# Reshaping a minibinder against a Rieske domain

Our target was a Rieske domain-containing protein, possibly just one domain of it. Its site combined a nonpolar patch, formed mostly by strands, with acidic side chains and exposed backbone.

Here was the target: MAWYKLVKDDVMKDGDLFKGTVNDVEILVIKDKGKYFATSSYCTHEEYDLSEAFLDDGDLICPNHFATFNPADGSVKSPPEGSGDISPLKSYETKVENGEVMVDVE

And here was the starting minibinder, 67 residues long: SRDEREFERLVRELRDLVEAGRVSKRDAKAYMRQIFRLWKRLEGEGRSVRPRPALERAGAYLIQVRQ

Predicted starting complex, target first:
């Protein structure tokens, strides 16, 4: 286990996405309903940068053919248009410590 | 229907703003969320209209915004 700082707790609002890099891994931090989630920052369909995505009712939605994910565990809620099944996003544990959002990478 | 007209209007507005360079990423995402919510409502009402190509175009417009 290795906890890394990503972003200050007071910077993000509900609905915000933040992309950081930790140990050469690009991590997407998602704030929704006062909770933080962390996933890979690239869509498993065509590797679209999910920092460019949007949230709707807790769902993380890629605008590149609308693959839809649950940010809590990276599971696929809706596959992209014209594609078969896609892999879930890798998800990471988060915590807030000393005013910092931390992620456990491996 | 009223929702179909609003969906189409928002997609056109987003396109026009993106092509003119007059929308931020934040505002374009707000457009996209409204478009997506209308799309879900239209799909959920069981209407035979399939506005998915227009939804896909709106996504492409959002992707073009650099900000």
């Amino acid at each position: 286990m290795a906890w890394y700082k990503l972003v200050k707790d007071d910077v993000m609002k509900d609905g915000d996405l933040f992309k950081g890099t930790v140990n050469d891994v690009e991590i997407l931090v998602i704030k929704d309903k006062g909770k933080y989630f962390a996933t890979s920052s690239y869509c498993t369909h065509e590797e679209y940068d999910l920092s460019e995505a949007f949230l709707d009712d807790g769902d993380l939605i890629c605008p590149n053919h609308f693959a839809t994910f649950n940010p809590a565990d990276g599971s696929v809620k809706s596959p992209p248009e014209g594609s078969g099944d896609i892999s879930p996003l890798k998800s990471y544990e988060t915590k807030v410590e000393n005013g910092e959002v931390m992620v456990d990478v491996e | 229907s009223r929702d179909e007209r609003e969906f189409e209007r928002l997609v056109r507005e987003l396109r026009d703003l993106v092509e003119a360079g007059r929308v931020s990423k934040r505002d374009a995402k707000a457009y996209m969320r409204q478009i997506f919510r209308l799309w879900k409502r239209l799909e959920g009402e069981g209407r035979s209209v399939r506005p998915r190509p227009a939804l896909e175009r709106a996504g492409a417009y959002l992707i073009q915004v650099r900000q």

The binder approached with its second and third helices. A script chose the replacements, building each variant on the working design, meaning the best one so far. Every gain or loss described here, like every structure, was computed rather than measured.

## 1. K29Q, F36A, R37A

We began on helix 2. Binder K29 touched target E52 and hydrogen-bonded to the backbone of S51 and A53. Binder F36 lay against target F54, D56, I61 and F66, while binder R37 formed a salt bridge with that aspartate.

The variant was a far poorer predicted binder, and no reliable pose emerged. Removing a ring and two positive charges probably cost too much, though their shares could not be separated.

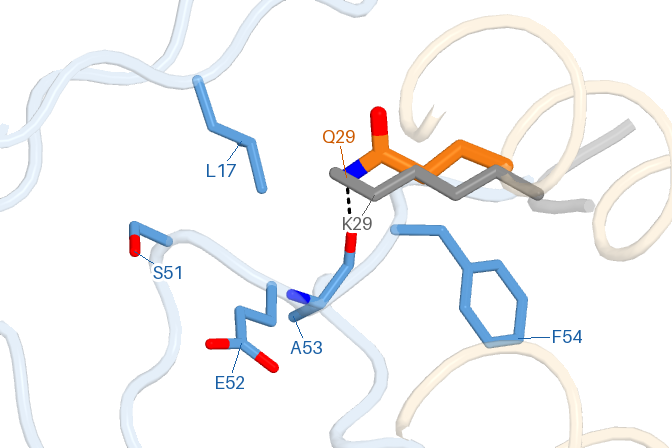
Binder replacement K29Q, with the old side chain gray, the new one orange, and target L17, S51, E52, A53 and F54 blue. The close-ups each come from a single predicted structure, whose polar contacts are dashed; a bond that most other predictions lack is treated as absent in the text.

## 2. L55K

Binder L55, on helix 3, rested against target F66. A lysine there was expected to reduce affinity.

It still touched that ring, but the pose shifted, and binder K40 lost its salt bridge to target D56. A charged tip probably suited the aromatic surface less well than leucine had.

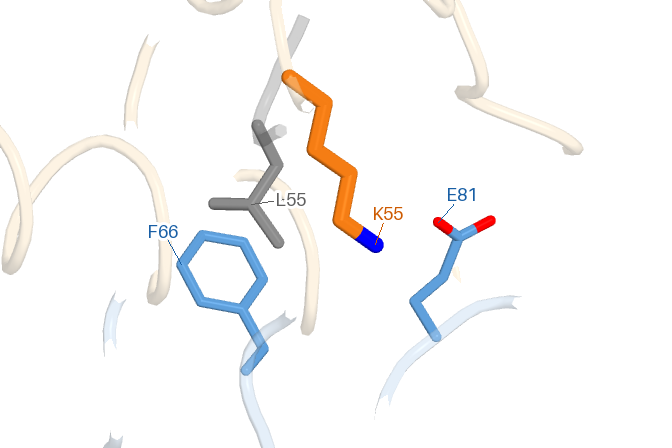
Binder L55K beside target F66 and E81.

## 3. F36W

Next, tryptophan replaced the phenylalanine that faced target F54, D56, I61 and F66. Predicted binding was improved, and this became the working design.

W36 kept the same partners, while binder K29 gained contact with target F54, and binder R37 settled against target D56. The broader ring plausibly covered the patch more fully.

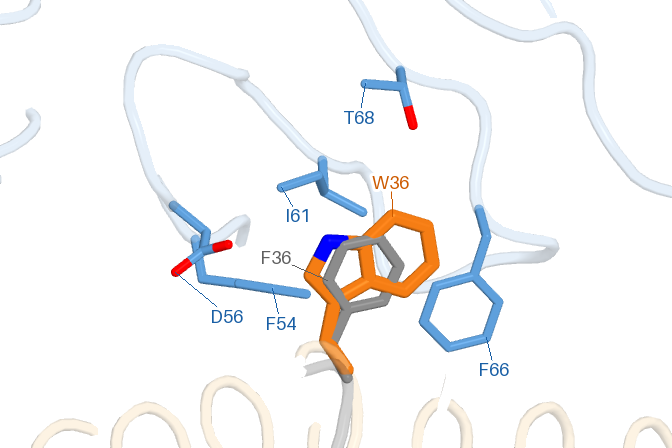
Binder F36W among target F54, D56, I61, F66 and T68.

## 4. K29R, E45A, I63V, R66P

Binder K29 reached target S51 through F54, and I63 on helix 3 touched target Y48, P63 and N64. Binder E45, on helix 2, and R66, in the tail, had no lasting partners.

This was a better predicted binder, so all four replacements were carried forward. R29 kept the backbone hydrogen bonds and lay against target L17 and F54, while V63 met target Y48, E52 and P63. Binder R26 gained a salt bridge to target D16, and binder L62 moved from target P63 to F54. Arginine's flat, hydrogen-bonding tip may have suited this mix of backbone and nonpolar surface, but none of the replacements was tested alone.

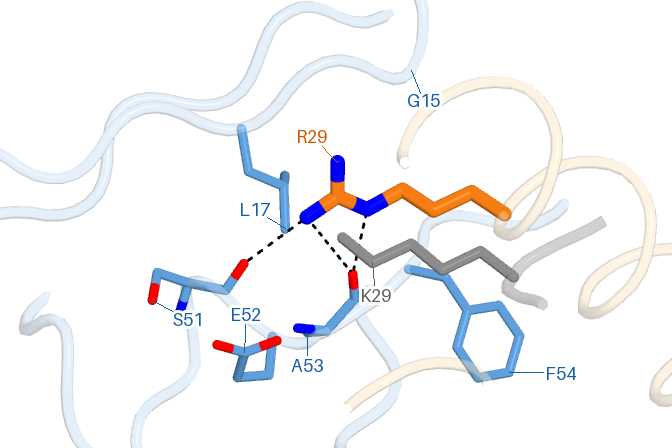
Binder K29R with target L17, S51, E52, A53 and F54.

## 5. L55R, G59I, L62H, Q67V

Along helix 3, L55 touched target F66, G59 grazed target P63 and F66, and L62 met target F54. In the binder's tail, Q67 hydrogen-bonded to target E52 and the S51 backbone.

Together, the replacements were predicted to be very harmful. The binder could not be placed with confidence, perhaps because polar groups and extra bulk now faced a nonpolar surface.

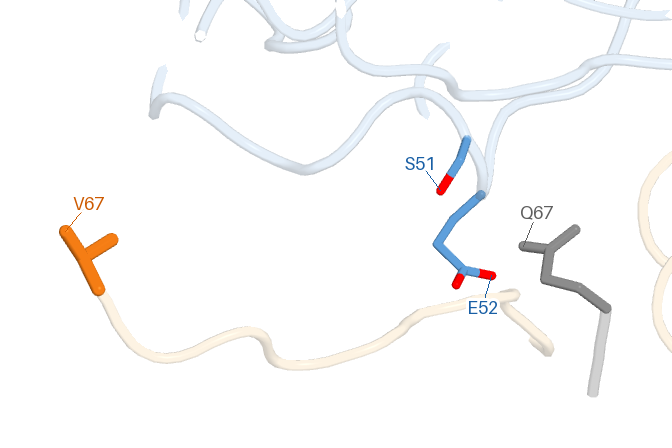
Binder Q67V near target S51 and E52, with the variant laid onto the earlier pose.

## 6. Q34A

Binder Q34 sat on helix 2 without any persistent target contact. Trimming it to alanine was expected to reduce affinity sharply.

A34 found no partner either, but the pose moved. Binder R26 left target K13, and binder R29 lost both target L17 and its hydrogen bond to A53. The contacts did not explain why this position mattered.

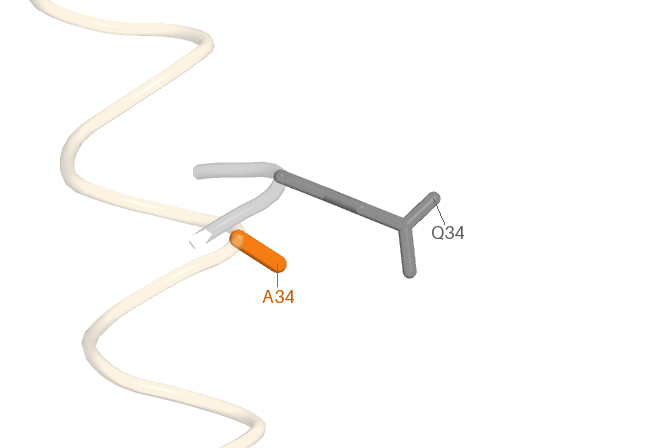
Binder Q34A, with no target residue close enough to be drawn.

## 7. R29A

Binder R29 lay across target L17 and F54 and bonded to the backbone of S51 and A53. With alanine in its place, predicted binding was reduced.

A29 merely brushed target F54. This single replacement suggested that the arginine's reach and hydrogen bonds contributed, since a methyl group could supply neither.

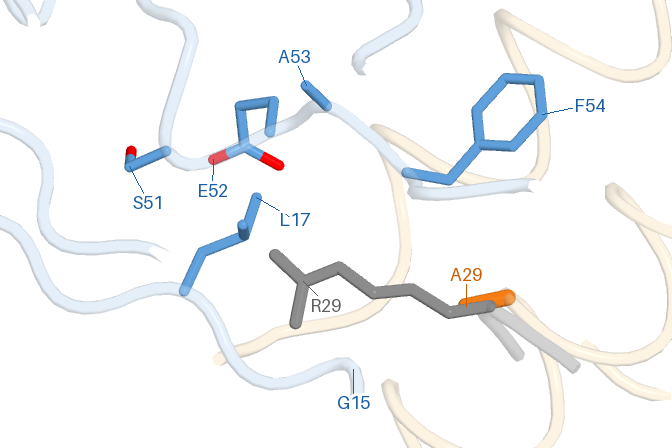
Binder R29A facing target L17, S51, A53 and F54.

## 8. Q34A, K40R, G44R

Of these three helix 2 positions, only K40 had a regular partner, through its salt bridge to target D56. The outcome was a much poorer predicted binder, with no dependable pose.

Q34A had been damaging alone and may have sufficed here, so we learned little about either arginine.

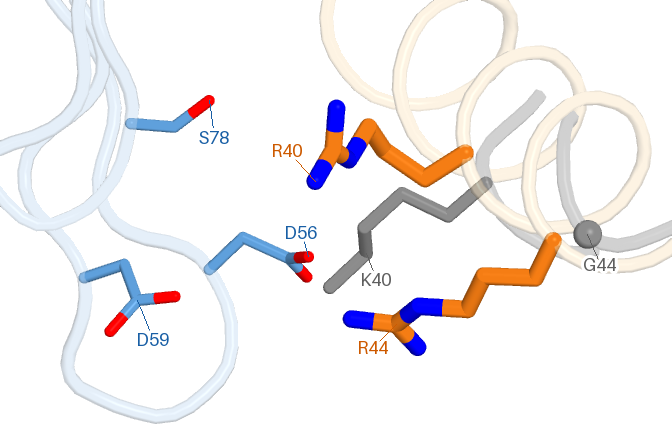
Binder K40R and G44R with target D56, D59 and S78.

## 9. R26Y, R29S, M32I, G59V

Binder R26 touched target K13 and paired with D16, while binder R29 held target L17, F54 and nearby backbone. Binder M32 lay against target F54 and F66, and binder G59 skimmed target P63 and F66.

Predicted binding was greatly reduced, and the placement became uncertain. Losing both arginines was a plausible cause, although the branched isoleucine and valine might also have fitted poorly.

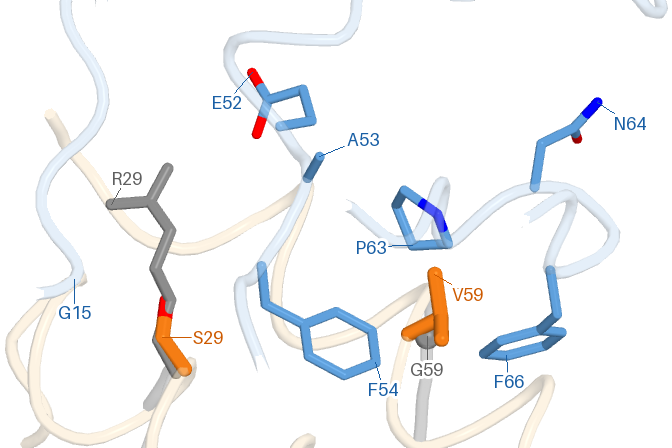
Binder R29S and G59V, laid onto the earlier pose, near target A53, F54, P63 and F66.

## 10. R37Y, L55I, L62F

Binder R37 paired with target D56, and the binder's leucines 55 and 62 rested on target F66 and F54, respectively. This set was predicted to be strongly harmful.

No convincing complex remained to inspect. Tyrosine could not supply the lost charge, and the other two replacements, though nonpolar, may have had unsuitable shapes.

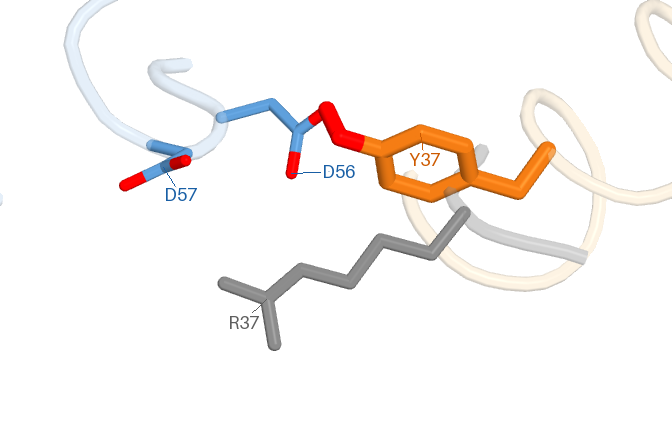
Binder R37Y beside target D56 and D57.

## 11. R26K, R37K, V63K

Three binder positions became lysine. R26 had met target K13 and D16, R37 had paired with target D56, and V63 had touched target Y48, E52 and P63. The combination was expected to reduce affinity substantially.

K37 preserved its salt bridge, and K63 touched target Y48 while hydrogen-bonding to N64. But K26 held on to nothing, and binder R29 lost target L17 and its bond to S51. That loosened end of helix 2 may have outweighed new hydrogen bonds elsewhere.

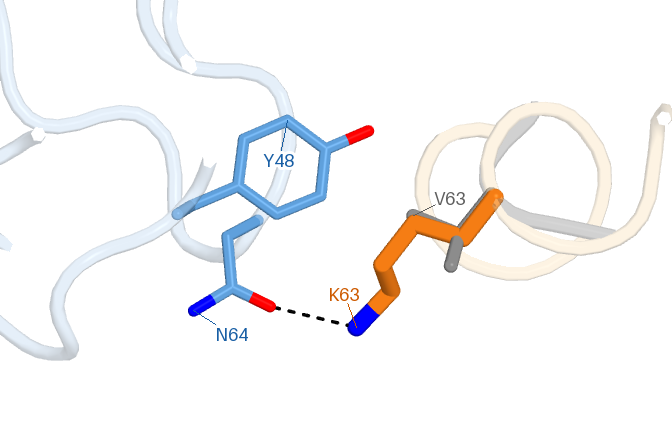
Binder V63K with target Y48 and N64, the old binder laid onto the new pose.

## 12. R26Y, R29Y, R33F

Here aromatic rings replaced three helix 2 arginines. R26 had reached target K13 and D16, R29 the region around target F54, and R33 target L55 and D56.

This gave a far poorer predicted binder, without a trustworthy pose. Rigid, neutral rings probably could not reproduce the arginines' charge pairing and backbone bonds.

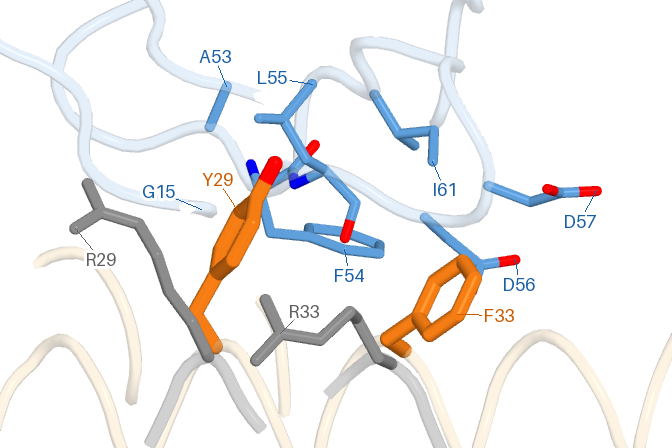
Binder R29Y and R33F, laid onto the earlier pose, with target A53, F54, L55 and D56.

## 13. R33E, K40R, E56K

Binder R33 leaned on target L55 and D56, binder K40 paired with that aspartate, and binder E56 only grazed target F66. Predicted binding was markedly reduced.

R40 kept the salt bridge and K56 made only glancing contacts, while binder M32 lost target F66. E33 brought a negative charge close to target D56, making repulsion a likely contributor.

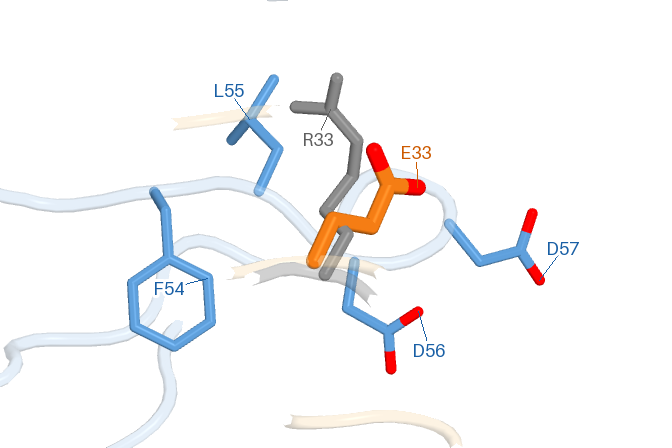
Binder R33E opposite target F54, L55, D56 and D57.

## 14. K25N

On helix 2, K25 formed a salt bridge with target E52. Asparagine was predicted to be highly harmful.

N25 still hydrogen-bonded to the glutamate, but the charge pairing was gone, as was binder Q67's bond to it. A short, neutral amide apparently could not stand in for lysine.

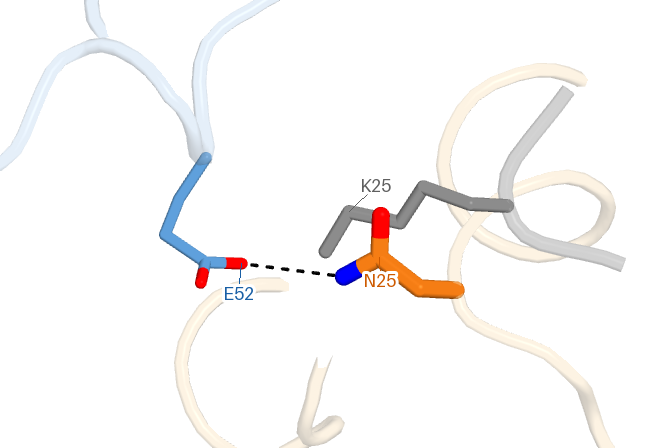
Binder K25N next to target E52.

## 15. K40R, P51H, A60S

Binder K40 paired with target D56, whereas P51 and A60, on helix 3, had no consistent target contacts. The replacements were expected to enhance affinity, and all three entered the working design.

R40 retained the salt bridge, and neither H51 nor S60 gained a partner. The contacts offered no clear explanation, and no single replacement could take the credit.

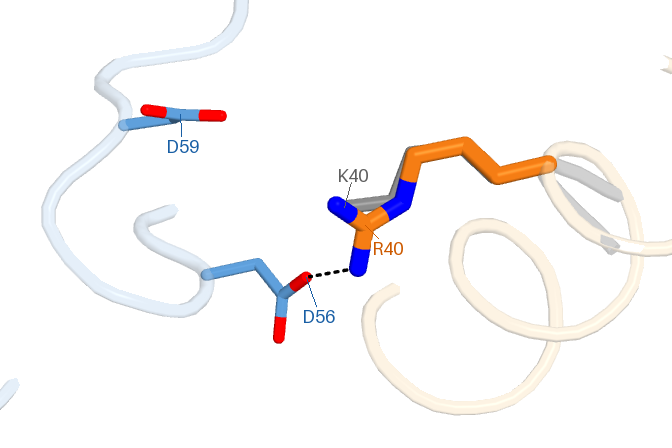
Binder K40R with target D56 and D59.

## 16. L62V

On helix 3, L62 rested against target F54. Shortening it to valine made a much poorer predicted binder.

V62 had no stable contact with the target. Helix 2 gained some contacts, but its R26 lost target K13 and D16, and its R29 lost target L17. Leucine's extra reach probably helped seat the whole binder.

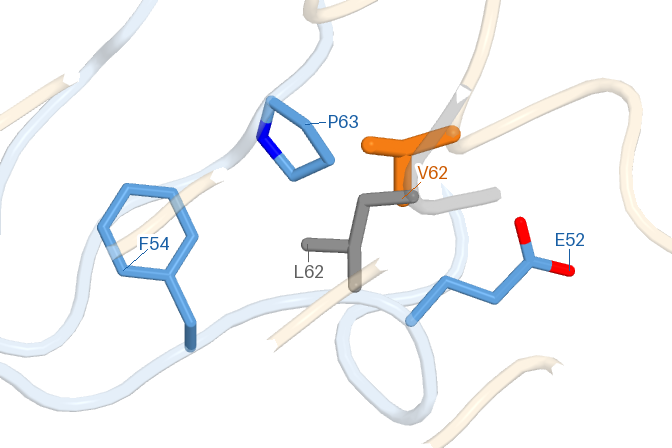
Binder L62V near target E52, F54 and P63.

## What this target wanted

Variant 15 was the overall best, a far better predicted binder than the start, with a confidently modelled interface. It carried K29R, F36W, K40R, E45A, P51H, A60S, I63V and R66P.

Its sequence was: SRDEREFERLVRELRDLVEAGRVSKRDARAYMRQIWRLWRRLEGAGRSVRHRPALERAGSYLVQVPQ

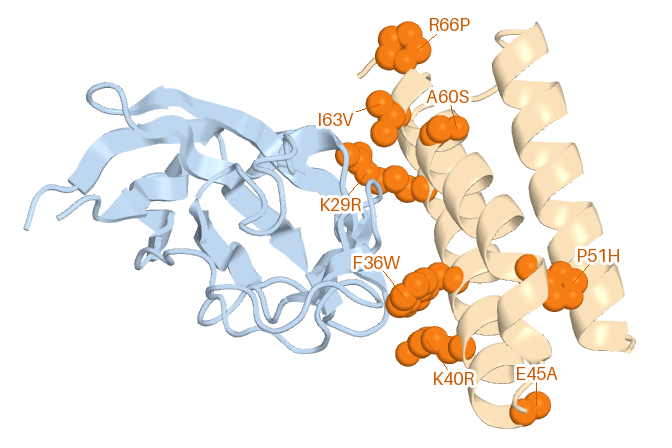
The final complex, with the target pale blue, the binder pale orange, and side chains differing from the start as orange spheres.

So what should we take away? The predictions favored a nonpolar center over target F54, I61 and F66, supplied by the binder's broad W36 ring, with M32, L55 and L62 alongside.

Around that center, they favored long, positive side chains: binder K25 at target E52, binder R26 at target D16, and binder R37 and R40 at target D56. Binder R29 and R33 combined side-chain contact with hydrogen bonds to the target's backbone.

Single replacements in the binder argued against shortening R29 or L62, putting lysine at 55, neutralizing K25, or trimming Q34 despite its lack of contacts. Less directly, the combined variants argued against swapping the helix 2 arginines for aromatic rings or placing an acid beside target D56.